Target, a bacterial Rieske domain-containing protein (possibly a single domain of it): MLLRIGSSKDVNKGQMRVFDVAGTKVNVANAEGQLYAFDDTCTHMGCSLANGHLAGTVVTCACHGSQFDVTSGAVLRGPAERPVRSRAVQVKGDDLLTEA

Starting antibody Fv: VH: DVQLQESGPSLVKPSQTLSLTCSVTGDSITSDFWSWIRKFPGNRLEYMGFVAWDGTTYYNPSLKSRISITRDTSKNQYYLDLNSVTTEDTATYYCANLQLEYWGQGTLVTVSA VL: DIVLTQSPATLSVTPGNSVSLSCRASQSIGKLLHWYQQKSHESPRLLIKYASTLESGIPSRFSGSGSGTDFTLSINSVETEDFGMYFCQQFSKLPKTFGGGTKLEIK

Predicted structure:
Amino acid sequence: MLLRIGSSKDVNKGQMRVFDVAGTKVNVANAEGQLYAFDDTCTHMGCSLANGHLAGTVVTCACHGSQFDVTSGAVLRGPAERPVRSRAVQVKGDDLLTEA
Amino acid sequence: DVQLQESGPSLVKPSQTLSLTCSVTGDSITSDFWSWIRKFPGNRLEYMGFVAWDGTTYYNPSLKSRISITRDTSKNQYYLDLNSVTTEDTATYYCANLQLEYWGQGTLVTVSA
Amino acid sequence: DIVLTQSPATLSVTPGNSVSLSCRASQSIGKLLHWYQQKSHESPRLLIKYASTLESGIPSRFSGSGSGTDFTLSINSVETEDFGMYFCQQFSKLPKTFGGGTKLEIK
């Protein structure tokens, strides 16, 4: 089930923005013109990934430097050991939609 | 035991590039992220950025693309280049790991005509 | 950027007395805050991790408390080697930021 969470114009190239999707913080990252959605909570100690840094398709967590692949949610470097949940994301017109 | 030591010139002229080296001993620079921090006169500290184990960088937006952090894994060193300096870049520069647990001794760089 | 405001700017104390130093964050950072000591002509020394965890090798007279936006560093029975600058530092959000410092001076 996809929910409208905002406008696609809210997430420019190289940016991330957090949306509240049914009580869960969901990060939407614009990696080189492609949008990807994933849970914003780093699996190490719960830091917000949107408070970190996006370079290409790699997000670096601010707190301890865990790195995740935004295209899949996979861990690229610890100390985090578990992936973040990847979510479907679509643009319909200007509407940004993601799964709950 | 991890040790970091800054080296480079203590005096740089305005408009030039400030270039510093951090030598790391006691651990491989591929085992952590490595940071530059500076302390201005008046005791204000500013986090400048890091270079990651794979060469990925983060730079504080306040430095407006004047900053470059690079590394040489064969020498176990990483570097700061700060372009187009002004007298406002006069500070003590420190190298440190990501978590700011290990710090170099610091090197004062004065920017003066 | 997350702004950390430290108070007081200067604190004069007679050795043997206890003190508390304040750090206030402009937004919640949980417990993602470190405390440092810096003496003249030295690099910063990590004292307290994660707002309240004492770093190995740091005397037990140092302690930290707080979460969210309000944090305190306490020094019980200040000793003469404790004078210097004290900084808080947040790592919840890039860029990492530091407080303006509290100067602890011996009366």
């Amino acid at each position: 089930m996809l929910l409208r969470i905002g406008s696609s114009k809210d997430v420019n190239k190289g940016q991330m923005r957090v949306f509240d999707v049914a009580g869960t913080k969901v990060n939407v990252a614009n990696a080189e013109g492609q949008l990807y959605a994933f849970d914003d909570t780093c699996t190490h100690m719960g830091c917000s990934l949107a408070n970190g840094h996006l370079a290409g398709t790699v997000v670096t967590c601010a707190c301890h430097g865990s790195q995740f692949d935004v295209t899949s949610g996979a861990v690229l470097r610890g100390p985090a050991e578990r992936p973040v949940r990847s979510r479907a994301v679509q643009v319909k017109g200007d509407d940004l939609l993601t799964e709950a | 035991d991890v040790q970091l030591q800054e080296s480079g010139p203590s005096l740089v002229k305005p408009s030039q590039t400030l270039s510093l080296t951090c030598s790391v001993t006691g651990d491989s620079i591929t085992s952590d992220f490595w940071s530059w921090i500076r302390k201005f006169p008046g005791n204000r500290l500013e986090y400048m950025g890091f270079v990651a184990w794979d060469g990925t960088t983060y730079y504080n937006p306040s430095l407006k693309s004047r900053i470059s952090i690079t590394r040489d894994t064969s020498k176990n060193q990483y570097y700061l280049d700060l372009n187009s300096v002004t007298t406002e870049d006069t500070a003590t520069y420190y190298c440190a790991n990501l978590q700011l647990e290990y710090w170099g001794q610091g090197t004062l760089v004065t920017v003066s005509a | 950027d997350i702004v950390l405001t430290q108070s007081p700017a200067t604190l004069s104390v007679t050795p043997g007395n206890s003190v508390s130093l304040s750090c206030r964050a402009s937004q919640s950072i949980g417990k993602l805050l470190h405390w440092y000591q810096q003496k003249s002509h030295e690099s910063p020394r990590l004292l307290i991790k994660y707002a309240s965890t004492l770093e190995s090798g740091i005397p037990s007279r140092f302690s930290g408390s707080g979460s969210g936006t309000d944090f305190t560093l306490s020094i019980n029975s200040v000793e003469t080697e404790d004078f210097g600058m004290y900084f808080c530092q947040q790592f919840s959000k890039l860029p990492k930021t530091f407080g303006g410092g509290t100067k602890l001076e011996i009366k």

The site comprised helical Asn51, strand residues His53, Ala55, Thr60, Gly65 and Gln67, and loop residues Cys47, Gly52, Ala62, Cys63, His64, Leu76 and Arg77. Antibody residues carry H: for heavy or L: for light and are numbered sequentially along each chain; unprefixed residues belong to the target. All structures and outcomes were computed from the predicted interface, not measured. Each round was compared with the reference, the best design so far.

Round 1 changed L:leucine 32 to tryptophan and underperformed badly in silico. The CDR-L1 leucine had rested against Cys63, whereas the variant could not be placed reliably on the target. The large indole may not have fitted there.

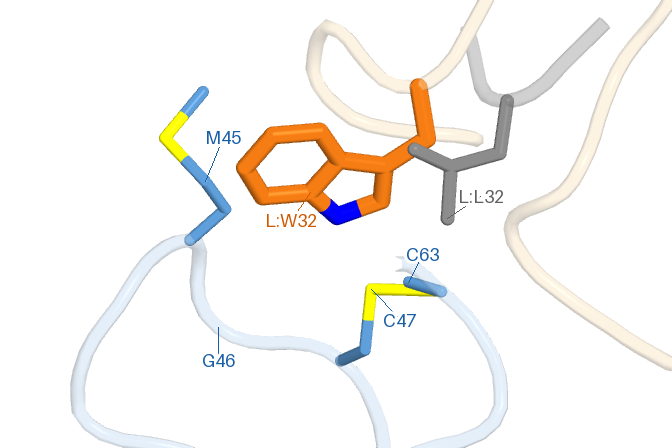
L:Leu32 to tryptophan near Met45, Gly46, Cys47 and Cys63, with the old side chain gray, the new one orange and the target blue. The close-ups each come from a single predicted structure, whose polar contacts are dashed; only those that persist from model to model count as bonds in the text.

Round 2 combined H:threonine 30 to tyrosine with L:leucine 94 to proline. By the model, the pair was far less likely to bind, and its position on the target was uncertain. H:Thr30 had only grazed Arg77, but L:Leu94, in CDR-L3, had lain against Gly52 and Ala62 and formed a backbone-to-backbone hydrogen bond with Asn51. Proline lacks an amide hydrogen and restricts the backbone, making it a plausible but unisolated cause.

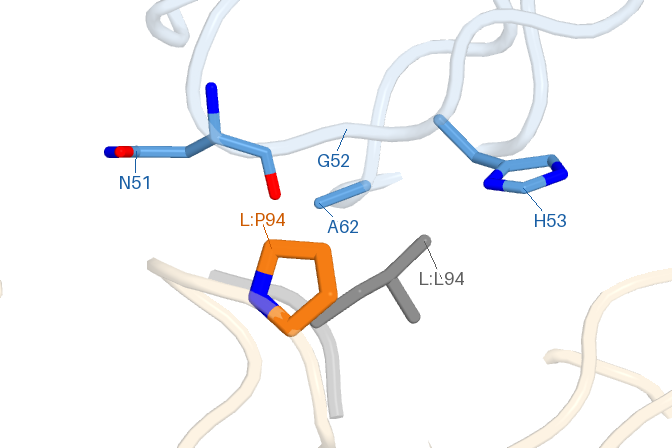
L:Leu94 to proline, overlaid on the reference pose, with Asn51, Gly52, His53 and Ala62.

In round 3, H:threonine 57 to lysine performed on a par with the reference in silico and was not kept. A glancing contact from CDR-H2 to His53 became a backbone hydrogen bond, which requires no particular side chain.

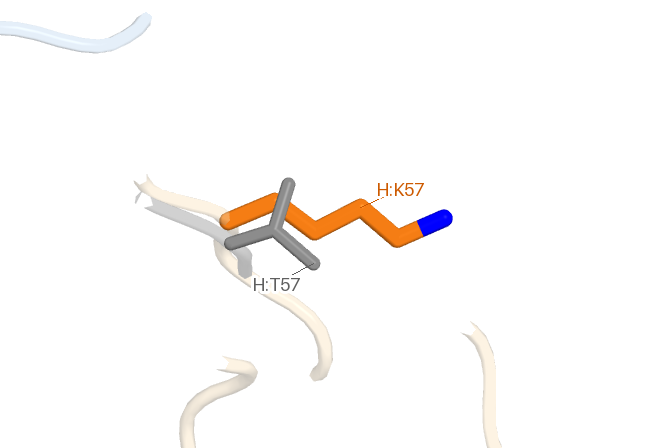
H:Thr57 to lysine, with no target residue near enough to be drawn.

Round 4 paired H:tyrosine 58 to phenylalanine with L:serine 92 to asparagine, outperformed the reference in silico and replaced it. H:Phe58 lay against His53 as the tyrosine had, so the hydroxyl appeared dispensable. L:Asn92, like the serine, merely brushed Asn51, Ala62 and Cys63, while L:Leu32 eased away from Cys63. These contacts did not explain the gain, and neither substitution could be credited alone.

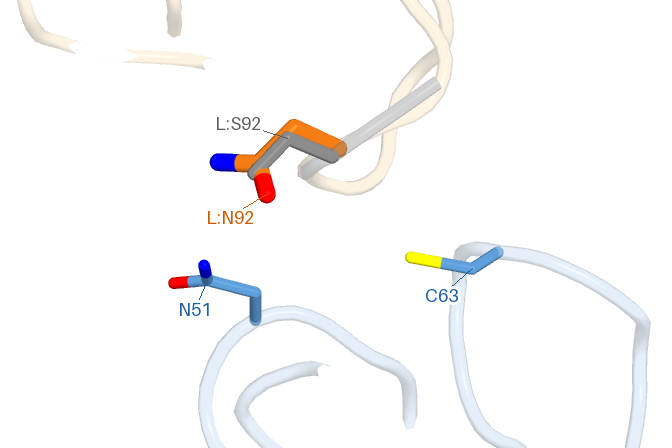
L:Ser92 to asparagine beside Asn51 and Cys63.

Round 5 took H:phenylalanine 33 to tyrosine and L:lysine 93 to histidine. Binding became much less likely, by the model, with no dependable pose. H:Phe33, in CDR-H1, had sat against Thr60, Gly65, Gln67 and Arg77, and L:Lys93 against Asn51. An added hydroxyl may have crowded the first patch, or the shorter histidine may have fitted the second poorly.

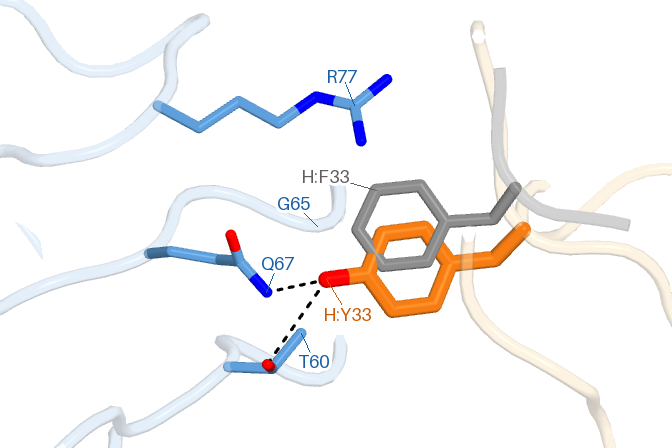
H:Phe33 to tyrosine among Thr60, Gly65, Gln67 and Arg77.

Round 6, H:phenylalanine 33 to glutamate with H:leucine 98 to glutamine, underperformed heavily in silico. The new contacts could not be established. Both substitutions replaced hydrophobic side chains with polar ones, at the patch around Gly65 and where CDR-H3 met His64. Burying polar groups without partners is costly, which might account for either failing.

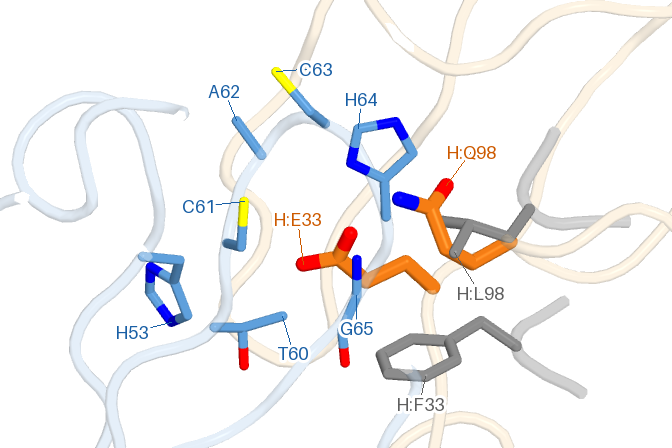
H:Phe33 to glutamate and H:Leu98 to glutamine, with His53 and the stretch from Thr60 to Gly65.

Round 7 joined L:phenylalanine 91 to isoleucine with L:leucine 94 to proline, and the model rated the result far less likely to bind. No credible pose emerged. The substitutions removed the ring lying on Cys63 and the leucine beside Asn51, Gly52 and Ala62. Suspicion of proline grew, although it again had a companion.

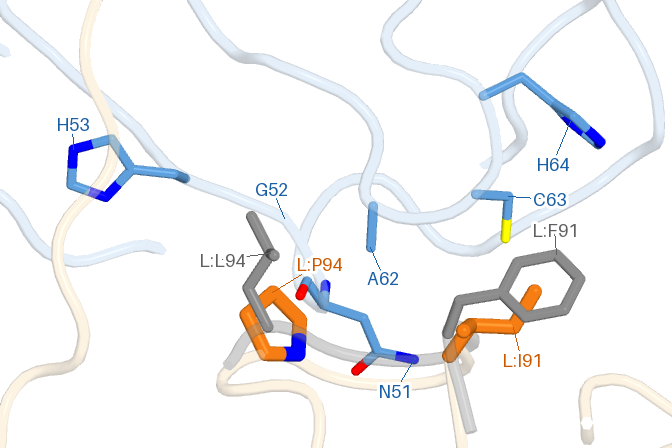
L:Phe91 to isoleucine and L:Leu94 to proline, overlaid on the reference pose, with Asn51 to His53 and Ala62 to His64.

In round 8, H:phenylalanine 33 to leucine outperformed the reference in silico and was carried forward. Leucine kept the contact with Gly65 but gave up Thr60, Gln67 and Arg77. Other residues closed in: H:Phe50 met Thr60, H:Gln99 settled against His64, and the H:Thr30 backbone hydrogen-bonded to Arg77. A smaller side chain that was still hydrophobic seemed to let the heavy chain seat better, a reading consistent with the tyrosine and glutamate variants.

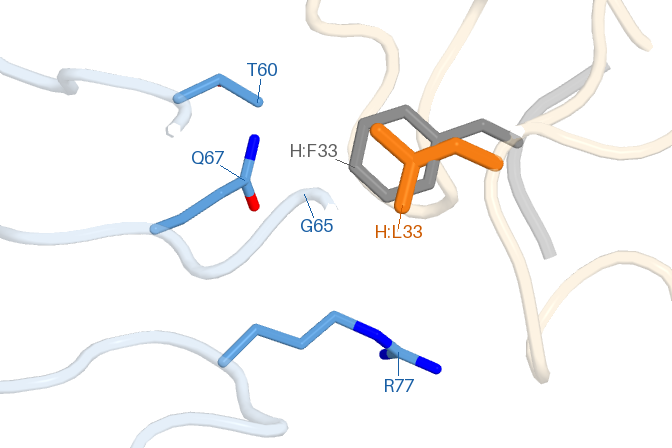
H:Phe33 to leucine with Thr60, Gly65, Gln67 and Arg77.

Round 9 brought L:tyrosine 50 to phenylalanine and L:lysine 93 to arginine, which together underperformed by a wide margin in silico. The CDR-L2 ring stayed against His64 but lost its hydrogen bond along with the hydroxyl. L:Arg93 kept the Asn51 contact and added a hydrogen bond there, and L:Leu32 reached Cys47 and Cys63. The lost bond to His64 may have outweighed these additions, though the arginine could also have been responsible.

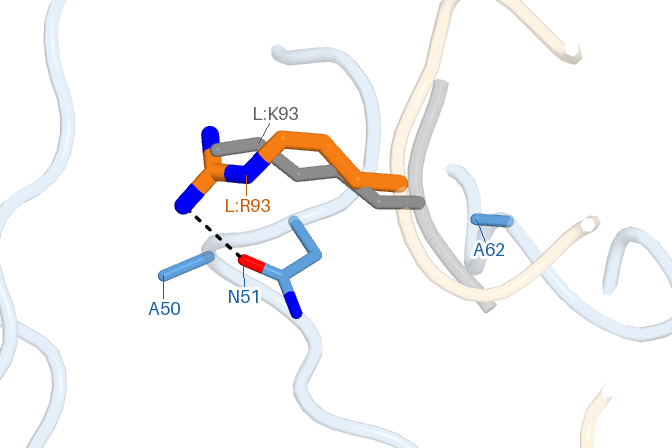
L:Lys93 to arginine near Ala50, Asn51 and Ala62.

Round 10 changed H:tryptophan 53 to tyrosine and H:phenylalanine 58 to histidine, leaving the design much less likely to bind, by the model. H:Tyr53 retained the tryptophan's contact with Arg77 and added Gln67, while H:His58 stayed on His53. H:Thr56 also met Ala55, and L:Leu32 met Cys63. Contacts alone did not explain the drop; perhaps the smaller or more polar rings covered their partners less well.

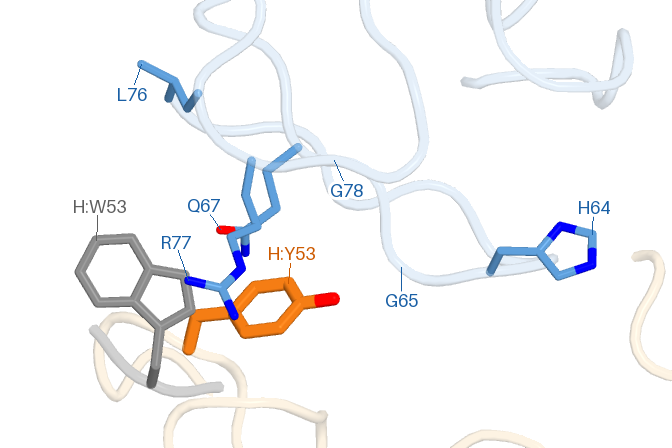
H:Trp53 to tyrosine with His64, Gly65, Gln67, Leu76, Arg77 and Gly78.

For round 11, L:leucine 94 to threonine underperformed sharply in silico. The backbone bond to Asn51 and the Gly52 contact survived, but the shorter, polar threonine no longer reached Ala62. The backbone bond was therefore insufficient, and hydrophobic reach toward Ala62 appeared to matter, something proline would also have curtailed.

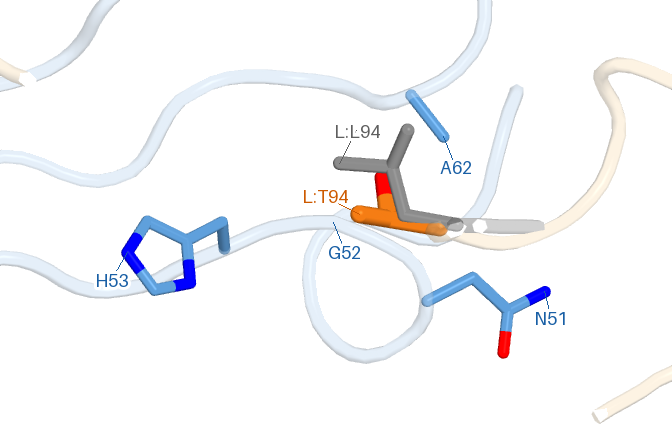
L:Leu94 to threonine beside Asn51, Gly52, His53 and Ala62.

Round 12, L:tyrosine 50 to histidine, was about as likely to bind as the reference, by the model, and was set aside. Histidine preserved the hydrogen bond to His64 without the tyrosine's packing, and L:Leu32 moved onto Cys63. Taken with round 9, this suggested that the hydrogen bond mattered more than ring contact here.

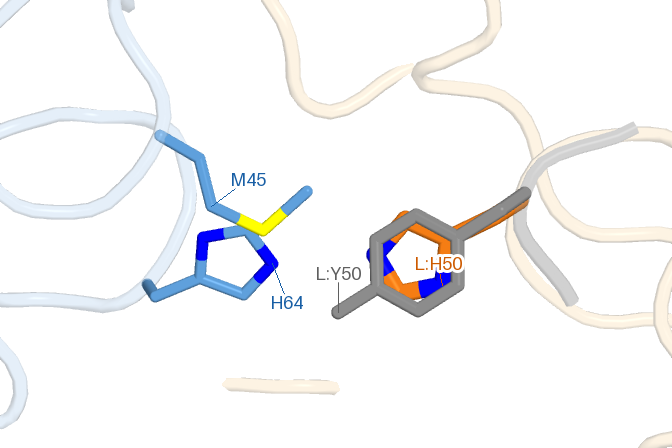
L:Tyr50 to histidine near Met45 and His64.

In round 13, L:phenylalanine 91 to methionine underperformed in silico. The ring had pressed on Cys63, whereas methionine only skimmed Ala62 and Cys63, and H:Gln99 lost its hydrogen bond to the Cys63 backbone. New contacts from L:Leu32 to Cys47 and Cys63, and an H:Ser31 backbone bond to Arg77, did not compensate. A rigid, flat ring probably suited this spot better than an aliphatic chain.

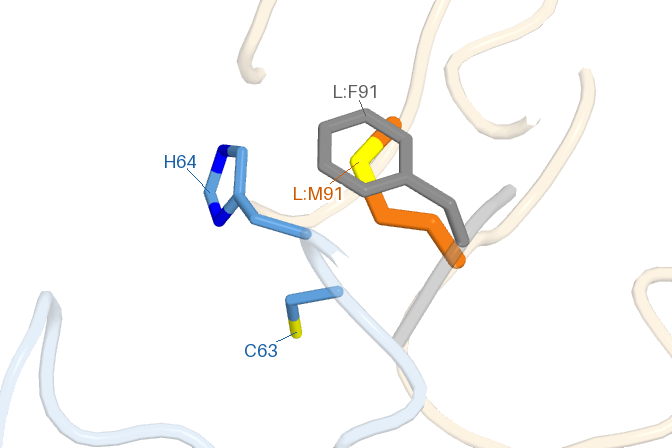
L:Phe91 to methionine next to Cys63 and His64.

Round 14 changed L:leucine 32 to isoleucine, which roughly matched the reference in silico and was not adopted. Leucine had lightly touched Cys47 and Cys63, and isoleucine grazed only Cys63. The H:Gln99 bond to Cys63 disappeared again, so its loss alone probably did not explain round 13. Position L:32 seemed to tolerate a similar size, though not tryptophan's bulk.

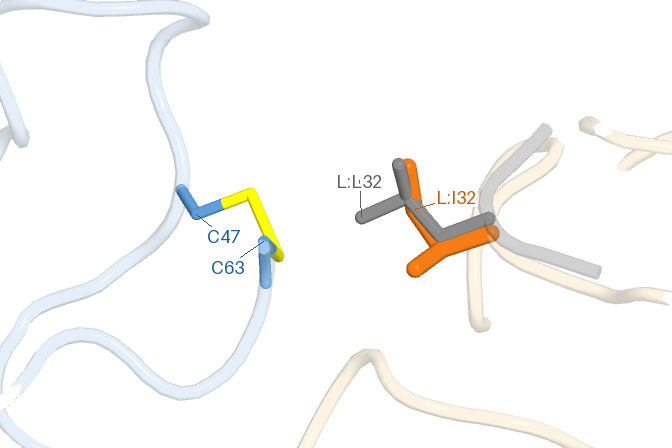
L:Leu32 to isoleucine with Cys47 and Cys63.

With H:serine 31 to tryptophan, round 15 was far less likely to bind, by the model. The serine had by then only a faint contact with Arg77, and the tryptophan formed a backbone hydrogen bond to it. That did not explain the decline; the indole may have added bulk without finding a partner.

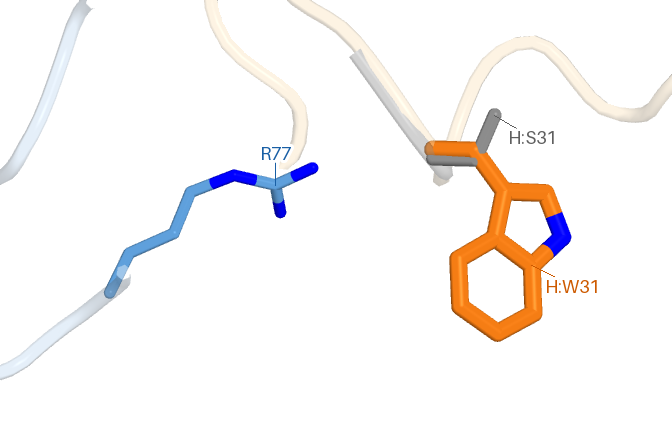
H:Ser31 to tryptophan beside Arg77.

The best design was the round 8 reference, which outperformed the start by a large margin in silico and had a confidently predicted interface. It carried H:tyrosine 58 to phenylalanine, L:serine 92 to asparagine and H:phenylalanine 33 to leucine.

Final sequence: VH: DVQLQESGPSLVKPSQTLSLTCSVTGDSITSDLWSWIRKFPGNRLEYMGFVAWDGTTFYNPSLKSRISITRDTSKNQYYLDLNSVTTEDTATYYCANLQLEYWGQGTLVTVSA VL: DIVLTQSPATLSVTPGNSVSLSCRASQSIGKLLHWYQQKSHESPRLLIKYASTLESGIPSRFSGSGSGTDFTLSINSVETEDFGMYFCQQFNKLPKTFGGGTKLEIK

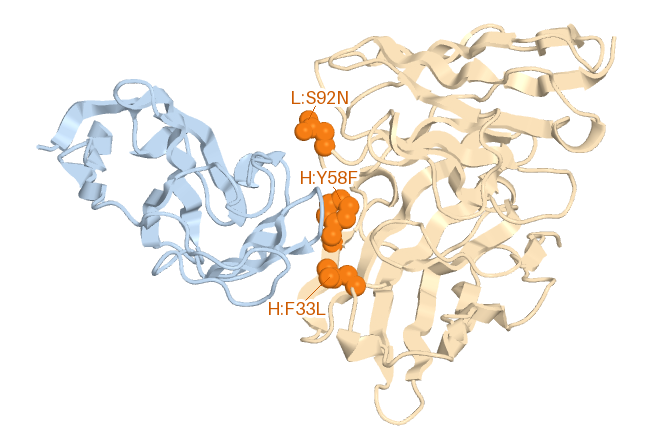
The final complex, with the target pale blue, the binder pale orange and the side chains changed from the start as orange spheres.

For this target, the predictions favored a compact hydrophobic residue at H:33 against Gly65, an aromatic ring at L:91 on Cys63, and a leucine at L:94 that reached Ala62 while its backbone bonded to Asn51. They also appeared to favor a hydrogen-bonding side chain, tyrosine or histidine, at L:50 facing His64. The preferred design kept H:Trp53 on Arg77, H:Phe58 on His53, H:Leu98 on His64 and L:Lys93 on Asn51, although these positions were only varied in pairs. H:Phe50 and H:Gln99, with backbone bonds from H:Thr30 and H:Thr57, completed the modelled interface.

The predictions disfavored tryptophan at L:32 or H:31, threonine at L:94 and methionine at L:91. Less directly, they argued against proline at L:94 and tyrosine or glutamate at H:33. Extra contacts alone were a poor guide, and the model seemed to favor side chains sized to let their neighbors reach the target.